How does an antibody grip a surface crowded with charges of both signs? This largely helical site on a TRCF domain-containing protein from Enterobacteriaceae mixes acidic and basic side chains with hydrophobic ones. Burying a charge costs it its water, so a binder must offer polar partners while still fitting closely.

Target sequence, possibly a single domain: PALIPEDYLPDVHARLILYKRIANAPDEEGLRELQVEMIDRFGLLPDPAKNLMRLTLLKLQAEKLGILKVDAGPQGGRIEFAADTQVDPLVG

Starting antibody Fv: VH: QVQLVESGGNVVQPGRSLRLSCTASGFTISSYRMHWVRQAPDKGLEWVAIIYRNSGRKFYADSVKGRFTISRDNSKDTLYLQMNSLRAEDTAVYYCAKEKSPGSLSSSLGVWGQGTTVTVSS VL: DIQMTQSPSTLSASVGDRVTITCRASQSILNELAWYQQKPGKAPKLLIYKASSLESGVPSRFSGSGSGTEFTLTISGLQPDDFATYYCQQDFYRITFGQGTKVEIK

Predicted complex (target, then binder):
């Protein structure tokens, strides 16, 4: 599971704000900054929250490579590229 | 070519203040998260502070929080550490350090200065 | 804070030996761990980042492994230049270094 557990942060409104902030993190540095803020305020991350950060990191890395959207299902996946793709074969 | 040089270390009495500087050459300081790390005599490494490149947000080790302030002047490619209310346990060699990669999740410290020595004693 | 515990604290070895240093995190830090080498009077030098990636210019006899809470630095075929103190470092939450492992000549 990839979520902010209720026993980590019981306040529903605060969880929704954090979900929005995580989803809207501008880059990897911004995601790390938010992670540090969460730990400072609410304590060390439980595993479901760590998984949420990992999925968000994957999304950011895909966007950096010009992958707009990754859809996955039982039959396979689909990848969309951004209209102004910055795909560089040397991106590390 | 890429270099960090710390300065401002001194011998001071407890309760006094000191400001350390770290001058960068061969790269633009604003492109990286920057850190201070210290090492007490015959002891291990202790991280002190970080300043984020885009937001300018700052984080500190609990041992220095409220007493030390990290800052930078991007026009001079210089990082600072303002150390107030100094204590004997702040005695250390202070290093500034540059992260390996700009904007990376990882804070691996790829370039270090040679350090500047702060001694706090009566 | 995330505590990083290294073992052993001191290790005696001969040139040519295979040396292993262990670092344990008090909670999972995924793969967010680096290894540094420090010689007396010198600044630390980055060896390994992201648990297993070798920094440019570092000899291939150095390798890192592990994830989660257990990490290992291995030196295969110890050389005279490798007698130094080694530190692990996590960056999952702020930064914490291990206490160091001194590798001494036997």
């Amino acid at each position: 599971p990839a979520l902010i557990p209720e026993d980590y942060l019981p306040d529903v409104h605060a969880r929704l704000i954090l979900y929005k902030r995580i989803a809207n993190a501008p880059d990897e540095e911004g995601l790390r900054e938010l992670q540090v803020e969460m730990i400072d305020r609410f304590g060390l991350l439980p595993d479901p929250a760590k998984n949420l950060m990992r999925l968000t990191l994957l999304k950011l890395q895909a966007e950096k490579l010009g992958i707009l959207k990754v859809d996955a299902g039982p039959q396979g996946g689909r990848i969309e590229f951004a209209a102004d793709t910055q795909v560089d074969p040397l991106v590390g | 070519q890429v270099q960090l040089v710390e300065s401002g270390g001194n011998v001071v009495q407890p309760g006094r203040s000191l400001r350390l500087s770290c001058t960068a050459s061969g790269f633009t300081i604003s492109s990286y998260r920057m850190h201070w790390v210290r090492q007490a005599p015959d002891k291990g490494l202790e991280w002190v502070a970080i300043i984020y490149r885009n937001s300018g947000r700052k984080f500190y080790a609990d041992s220095v929080k409220g007493r030390f302030t990290i800052s930078r002047d991007n026009s001079k490619d210089t990082l600072y550490l303002q150390m107030n209310s100094l204590r004997a346990e702040d005695t250390a060699v202070y290093y500034c350090a540059k992260e390996k990669s700009p904007g990376s999740l990882s804070s691996s410290l790829g370039v270090w200065g040679q350090g500047t020595t702060v001694t706090v004693s009566s | 804070d995330i505590q990083m515990t290294q073992s052993p604290s001191t290790l005696s070895a001969s040139v040519g030996d295979r040396v292993t240093i262990t670092c344990r995190a008090s909670q999972s830090i995924l793969n967010e761990l680096a290894w540094y080498q420090q010689k007396p009077g010198k600044a630390p030098k980055l060896l390994i980042y992201k648990a297993s990636s070798l920094e440019s210019g570092v000899p291939s006899r150095f390798s890192g492994s592990g994830s989660g809470t257990e990490f290992t630095l291995t030196i295969s075929g110890l050389q005279p230049d490798d007698f130094a103190t080694y530190y692990c470092q996590q960056d999952f939450y702020r930064i914490t270094f291990g206490q160091g492992t001194k590798v001494e000549i036997k």

Structures and binding effects alike come from building and evaluating computer models, not from measurement. H: and L: mark the antibody's heavy and light chains, and unprefixed residues belong to the target. Numbering is sequential along each chain. Each mutant is made from and compared with the reference, the best design so far.

## Mutant 1

Q: What does H:S104Y do in CDR-H3?

A: Computed binding goes down sharply. H:Ser104 only grazes Glu28, and with tyrosine there the complex cannot be modelled with confidence. The loop may lack room for a ring at this point.

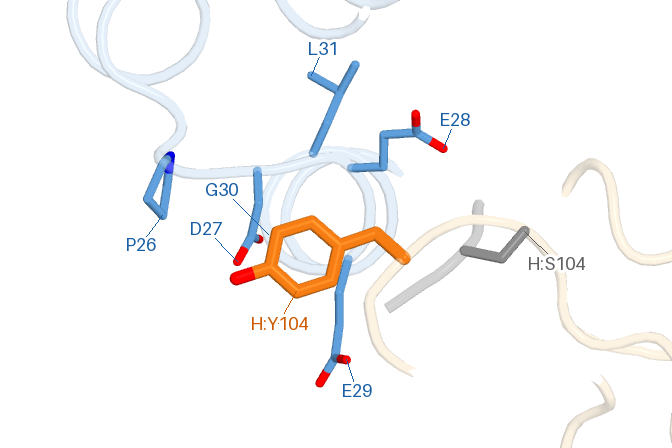
H:S104Y overlaid on the earlier pose near Glu28, with the old side chain gray, the new one orange and target residues blue. Here and below, any dashes link polar atoms that lie close in one sampled model; a bond that most other predictions lack is treated as absent in the text.

## Mutant 2

Q: How does H:R33Y in CDR-H1 fare?

A: It is predicted to stabilize the complex greatly. H:Arg33 rests against Glu29 without forming a salt bridge, whereas tyrosine hydrogen-bonds to Glu28 and packs against Glu28 and Arg32. The pose shifts: H:Tyr52 reaches Arg32, H:Arg53 moves its salt bridge from Glu29 to Glu28, and H:Asn54 gains a hydrogen bond to Glu29. A neutral ring with a hydroxyl probably suits this mix of charges better than another cation. This mutant becomes the reference.

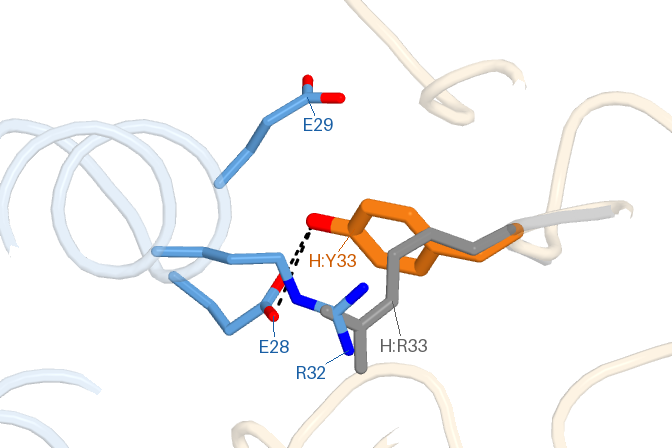
H:R33Y with Glu28, Glu29 and Arg32, the old binder overlaid on the new pose.

## Mutant 3

Q: What follows from H:G103Y in CDR-H3?

A: Computed binding is about level. Both glycine and tyrosine make a backbone hydrogen bond to Gln61, and the ring adds no steady contact. H:Ser104 gains a backbone bond to Arg32, while H:Tyr33 stops packing against Glu28. The reference stands.

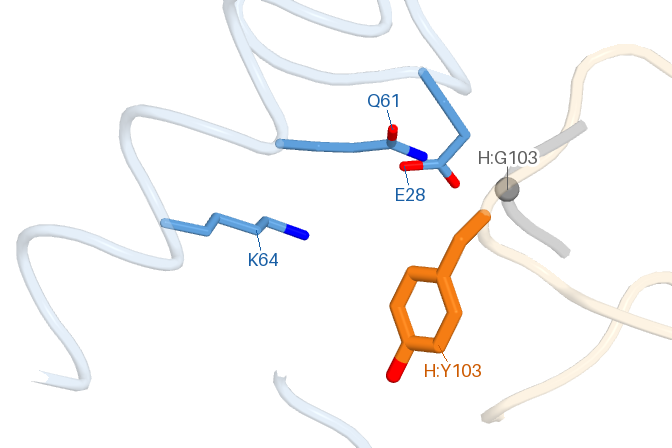
H:G103Y with Glu28, Gln61 and Lys64.

## Mutant 4

Q: What is the effect of H:Y52H in CDR-H2?

A: It is predicted to be very harmful. H:Tyr52 lies against Glu29, Arg32 and Glu33, but the histidine mutant finds no reliable placement. The smaller, more polar ring perhaps cannot cover the same stretch of helix.

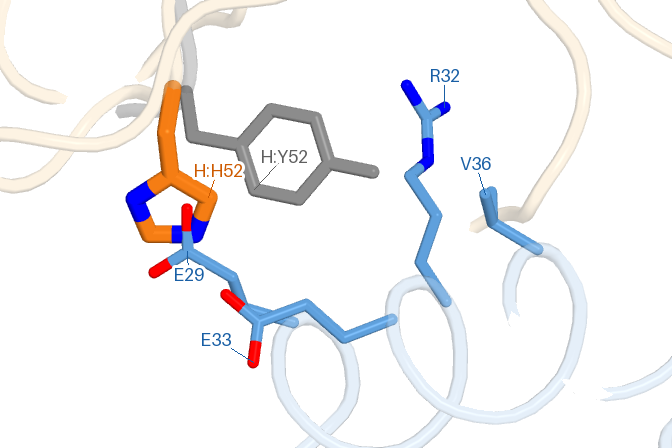
H:Y52H overlaid on the earlier pose, with Glu29, Arg32, Glu33 and Val36.

## Mutant 5

Q: What happens when H:R53H and H:N54H enter CDR-H2 together?

A: Computed binding goes down steeply. In the reference, H:Arg53 forms a salt bridge with Glu28, and H:Asn54 packs against and hydrogen-bonds to Glu29. The mutant has no dependable pose. Histidine, being mostly uncharged, probably replaces arginine poorly, though neither substitution can be blamed alone.

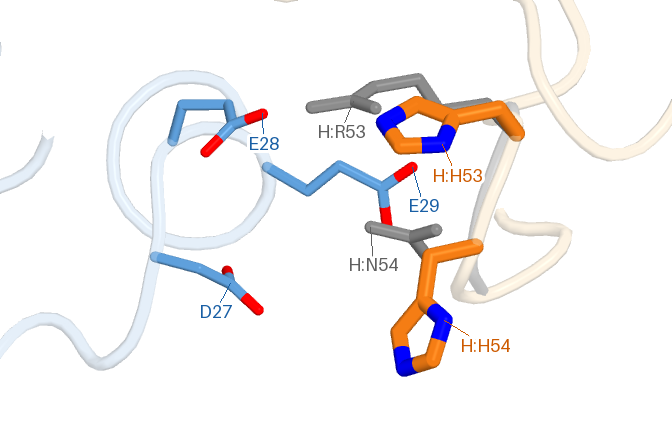
H:R53H and H:N54H with Asp27, Glu28 and Glu29.

## Mutant 6

Q: How does H:Y52W combine with H:S107K in CDR-H3?

A: The pair is predicted to destabilize the complex severely. The pose shifts, and position 52 leaves Glu29, Arg32 and Glu33 for Val36, Glu37 and Asp40. H:Ser107 only brushes Arg32, while the lysine pairs with Glu37 but sits near the like charge of Arg21. The salt bridge from H:Glu99 to Arg32 is among the losses. Either substitution could drive the displacement.

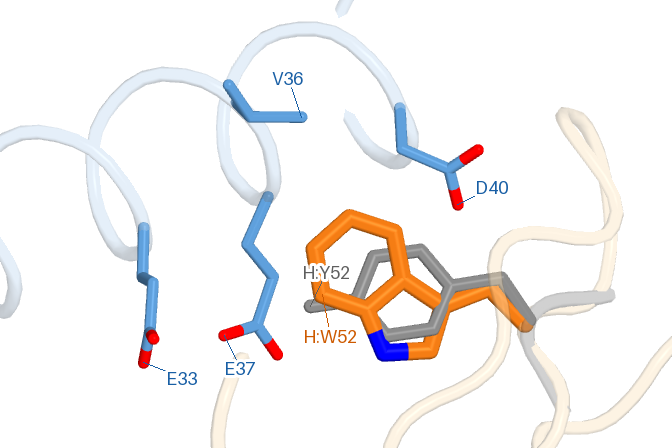
H:Y52W with Glu33, Val36, Glu37 and Asp40, the old binder overlaid on the new pose.

## Mutant 7

Q: What does H:N54F do by itself?

A: Computed binding goes down by a wide margin. Phenylalanine keeps the backbone bond to Glu29 and packs against Glu28 and Glu29, but loses asparagine's side-chain hydrogen bond. It probably screens these carboxylates from water without offering a polar partner.

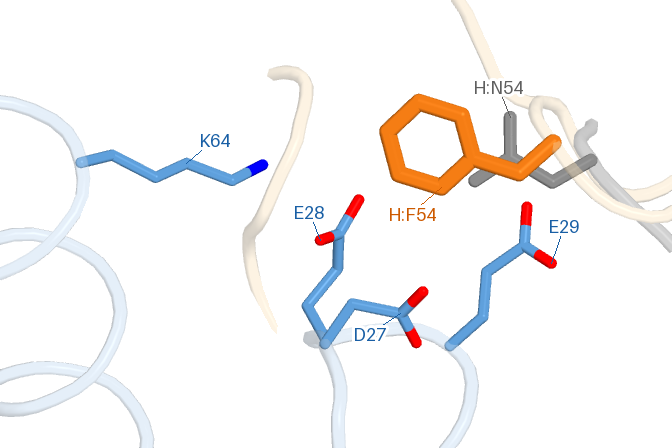
H:N54F with Asp27, Glu28 and Glu29.

## Mutant 8

Q: What comes of H:Y32N in CDR-H1 with H:I50V in CDR-H2?

A: The pair is predicted to be helpful. Heavy-chain position 32 has no steady target contact before or after, and valine gives up isoleucine's faint touch on Arg32. Elsewhere, hydrogen bonds form from the H:Ser104 backbone to Arg32, L:Gln27 to Lys50 and L:Ser28 to Asp47. H:Gly103 releases Gln61, and H:Leu105 stops packing against Leu31 and Arg32. The benefit seems indirect and cannot be assigned to either substitution. Both pass into the new reference.

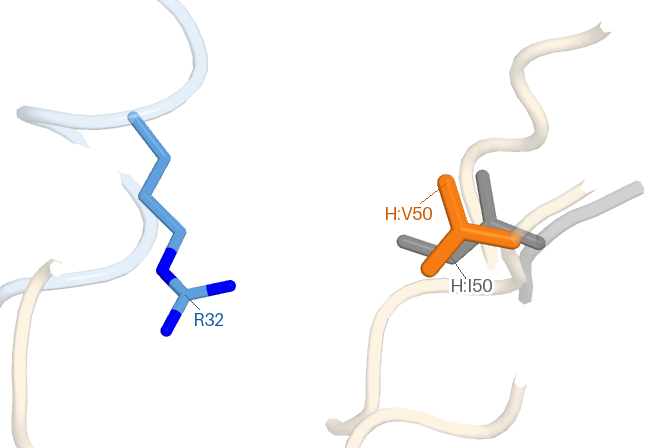
H:I50V with Arg32.

## Mutant 9

Q: How does H:Y52R perform?

A: It is predicted to be strongly harmful. Arginine forms a salt bridge with Glu33 and still lies against Glu29, but gives up tyrosine's packing on Arg32 and Glu33. Despite some new contacts elsewhere, H:Phe59 loses Val36 and H:Leu105 loses Leu57. As the histidine mutant also suggests, tyrosine's fit seems to be what matters here.

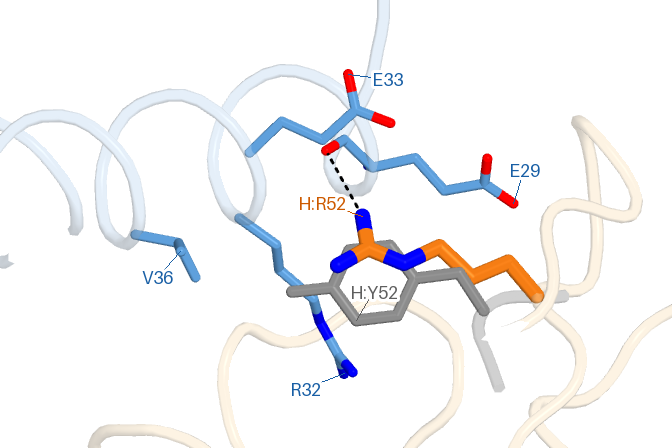
H:Y52R with Glu29, Arg32, Glu33 and Val36.

## Mutant 10

Q: What results from H:S106N in CDR-H3?

A: Computed binding goes down. H:Ser106 makes a backbone hydrogen bond to Arg32, whereas asparagine merely skims Arg32 and Gln35. H:Leu105 picks up a backbone bond to Arg32, but L:Gln27 loses its bond to Lys50. The larger side chain may alter how the loop sits.

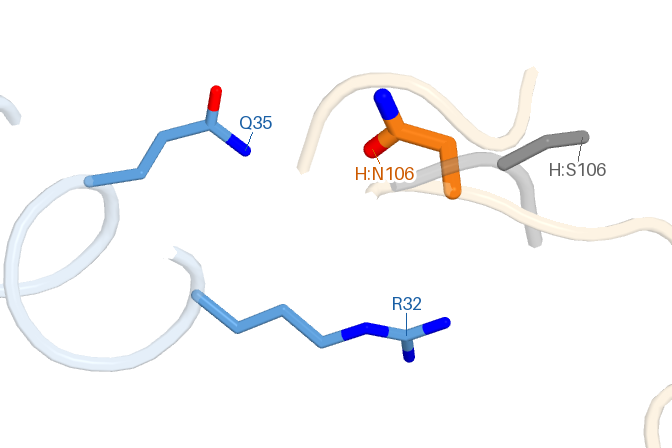
H:S106N with Arg32 and Gln35.

## Mutant 11

Q: What do H:G56N in CDR-H2 and L:I29K in CDR-L1 do together?

A: They are predicted to destabilize the complex greatly. Heavy-chain position 56 makes no steady target contact in either form. L:Ile29 scarcely meets Lys50, and the lysine rests on Pro46 instead. H:Tyr52 stops packing against Glu33, and the backbone bonds from H:Ser55 to Glu29 and H:Ser106 to Arg32 disappear. Either change might distort its loop, but their effects are not separated.

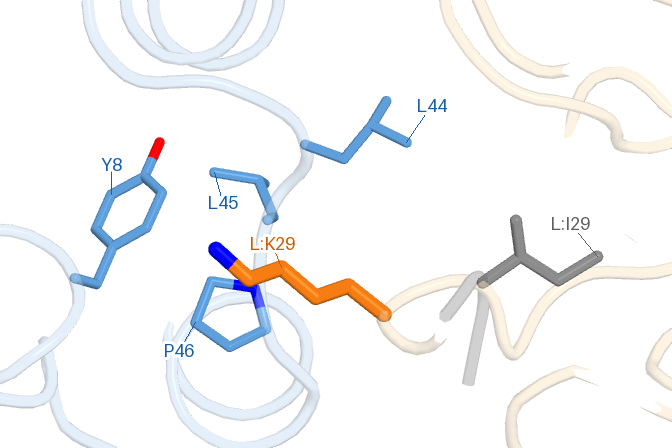
L:I29K with Leu44, Leu45 and Pro46, the old binder overlaid on the new pose.

## Mutant 12

Q: What happens when H:N54F is paired with H:G103Y?

A: The combination is predicted to be harmful. Phenylalanine retains asparagine's Glu29 contacts and adds packing on Asp27. H:Gly103 has only glancing contacts, whereas tyrosine hydrogen-bonds to Gln61 through its backbone and both bonds to and packs against Lys64. Among other changes, H:Phe59 loses Val36. The single mutants, made on an earlier reference, point to the phenylalanine among carboxylates as the likelier cause.

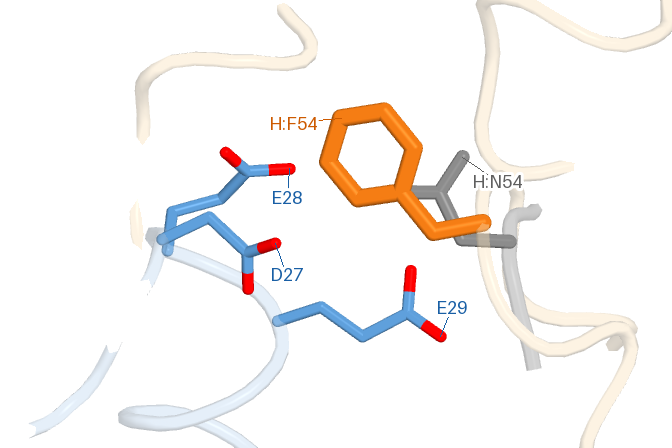
H:N54F with Asp27, Glu28 and Glu29.

## Mutant 13

Q: What is the outcome of H:F59L in CDR-H2?

A: Computed binding goes up. Both side chains pack against Val36, so the contacts alone do not explain the gain. Leucine may simply fit the small aliphatic valine better than a rigid ring does. This mutant becomes the reference.

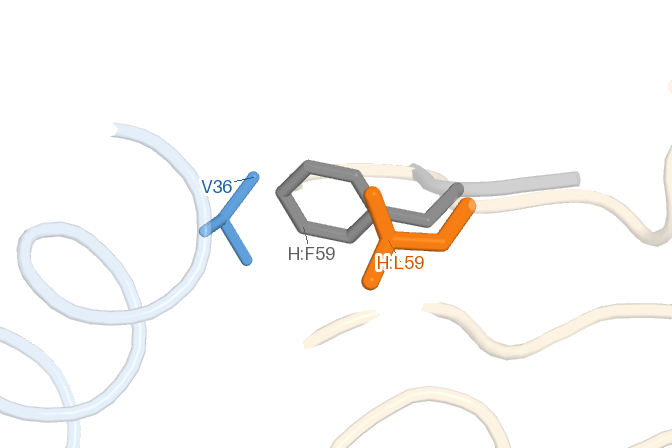
H:F59L with Val36.

## Mutant 14

Q: How does L:F92T in CDR-L3 compare?

A: It is predicted to be harmless, with no clear gain. Phenylalanine's packing on Gln35, Leu45 and Lys50 gives way to a backbone hydrogen bond to Gln35. The two arrangements appear roughly equivalent, and the reference keeps phenylalanine.

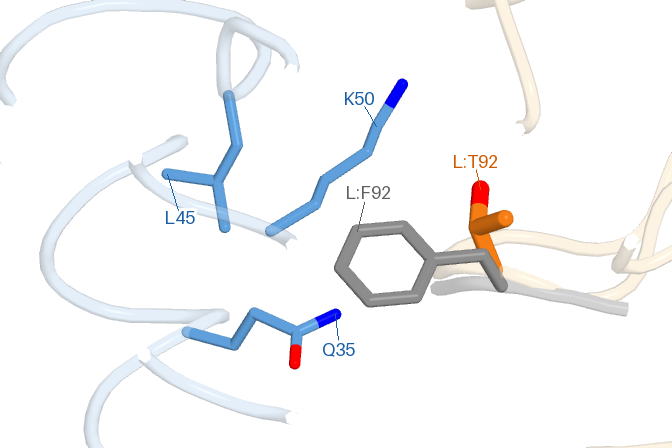
L:F92T with Gln35, Leu45 and Lys50.

## Mutant 15

Q: What does L:S28L do in CDR-L1?

A: Computed binding goes down sharply. Leucine keeps the backbone bond to Lys50 but cannot reproduce serine's hydrogen bond to Asp47, and L:Leu30 stops packing against Asp47 too. Small gains in CDR-L3 apparently fail to make up for leaving this carboxylate beside a nonpolar group.

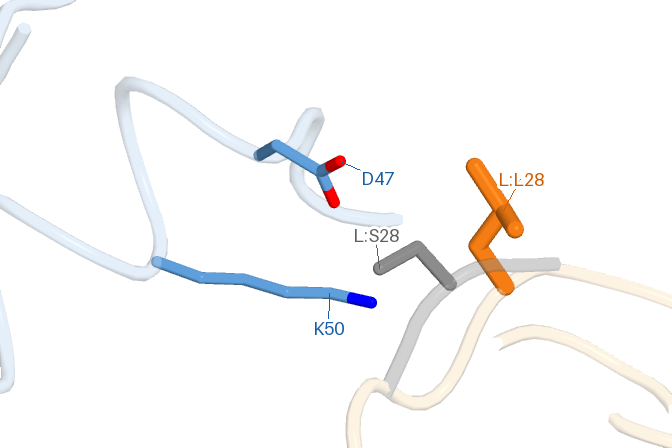
L:S28L with Asp47 and Lys50.

## Mutant 16

Q: What is the effect of H:Y33W?

A: It is predicted to destabilize the complex severely. H:Tyr33 hydrogen-bonds to Glu28 and packs against Arg32, while tryptophan yields no trustworthy pose. The indole is bulkier and lacks the hydroxyl, so being aromatic seems insufficient here.

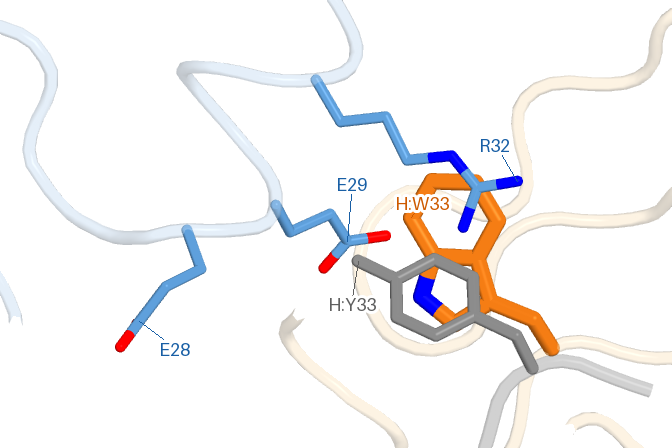
H:Y33W with Glu28, Glu29 and Arg32.

## Mutant 17

Q: How does H:S55T in CDR-H2 fare?

A: Computed binding hardly moves. Threonine preserves serine's backbone bond to Glu29 and hydrogen bond to Glu33, adding packing and another hydrogen bond with Glu29. These extra contacts bring no evident benefit, and the reference keeps serine.

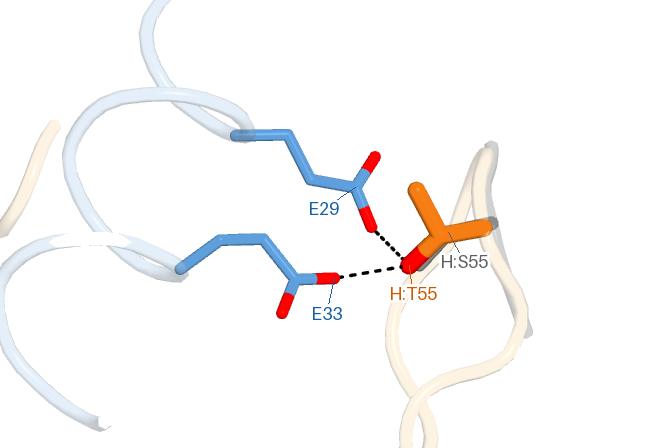
H:S55T with Glu29 and Glu33.

## What the predictions favor

The best design is mutant 13, carrying H:Y32N, H:R33Y, H:I50V and H:F59L. Its interface is modelled with confidence, and its computed binding is far above that of the starting antibody.

Final sequence: VH: QVQLVESGGNVVQPGRSLRLSCTASGFTISSNYMHWVRQAPDKGLEWVAVIYRNSGRKLYADSVKGRFTISRDNSKDTLYLQMNSLRAEDTAVYYCAKEKSPGSLSSSLGVWGQGTTVTVSS VL: DIQMTQSPSTLSASVGDRVTITCRASQSILNELAWYQQKPGKAPKLLIYKASSLESGVPSRFSGSGSGTEFTLTISGLQPDDFATYYCQQDFYRITFGQGTKVEIK

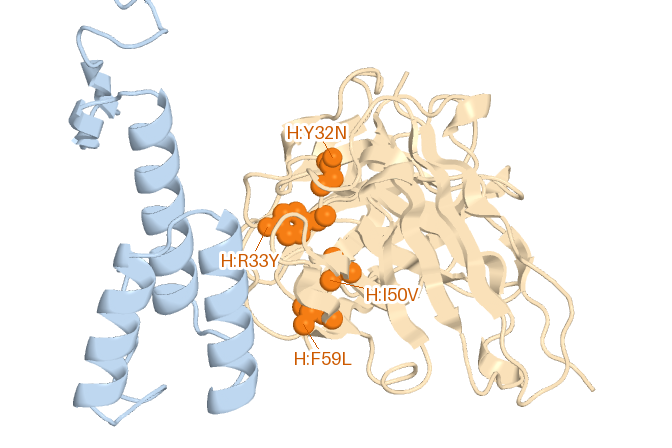
The final complex, with the target pale blue, the binder pale orange and side chains that differ from the start as orange spheres.

Along the target helix from Glu28 to Val36, the predictions favor tyrosine at both H:33 and H:52, packing against Arg32, with H:Tyr33 also bonding to Glu28. They favor polar H:Asn54 beside Glu29, serine or threonine at H:55, serine at H:104 and H:106, and leucine at H:59 against Val36. Salt bridges from H:Arg53 to Glu28, H:Arg57 to Glu33 and H:Glu99 to Arg32 accompany these, although none is tested alone.

On the light chain, the predictions favor serine at L:28 for Asp47 and accept phenylalanine or threonine at L:92. Further modelled contacts, never varied, include L:Glu32 with Arg54, L:Tyr93 with Val36, Ile39 and Asp40, and, on the heavy chain, H:Leu105 with Met53 and Leu57.

The predictions disfavor replacing either central tyrosine, even with another aromatic, enlarging the serines at H:104 and H:106, and putting nonpolar groups at H:54 or L:28 beside the target's carboxylates. An added salt bridge is not predicted to pay when it comes at the cost of close packing.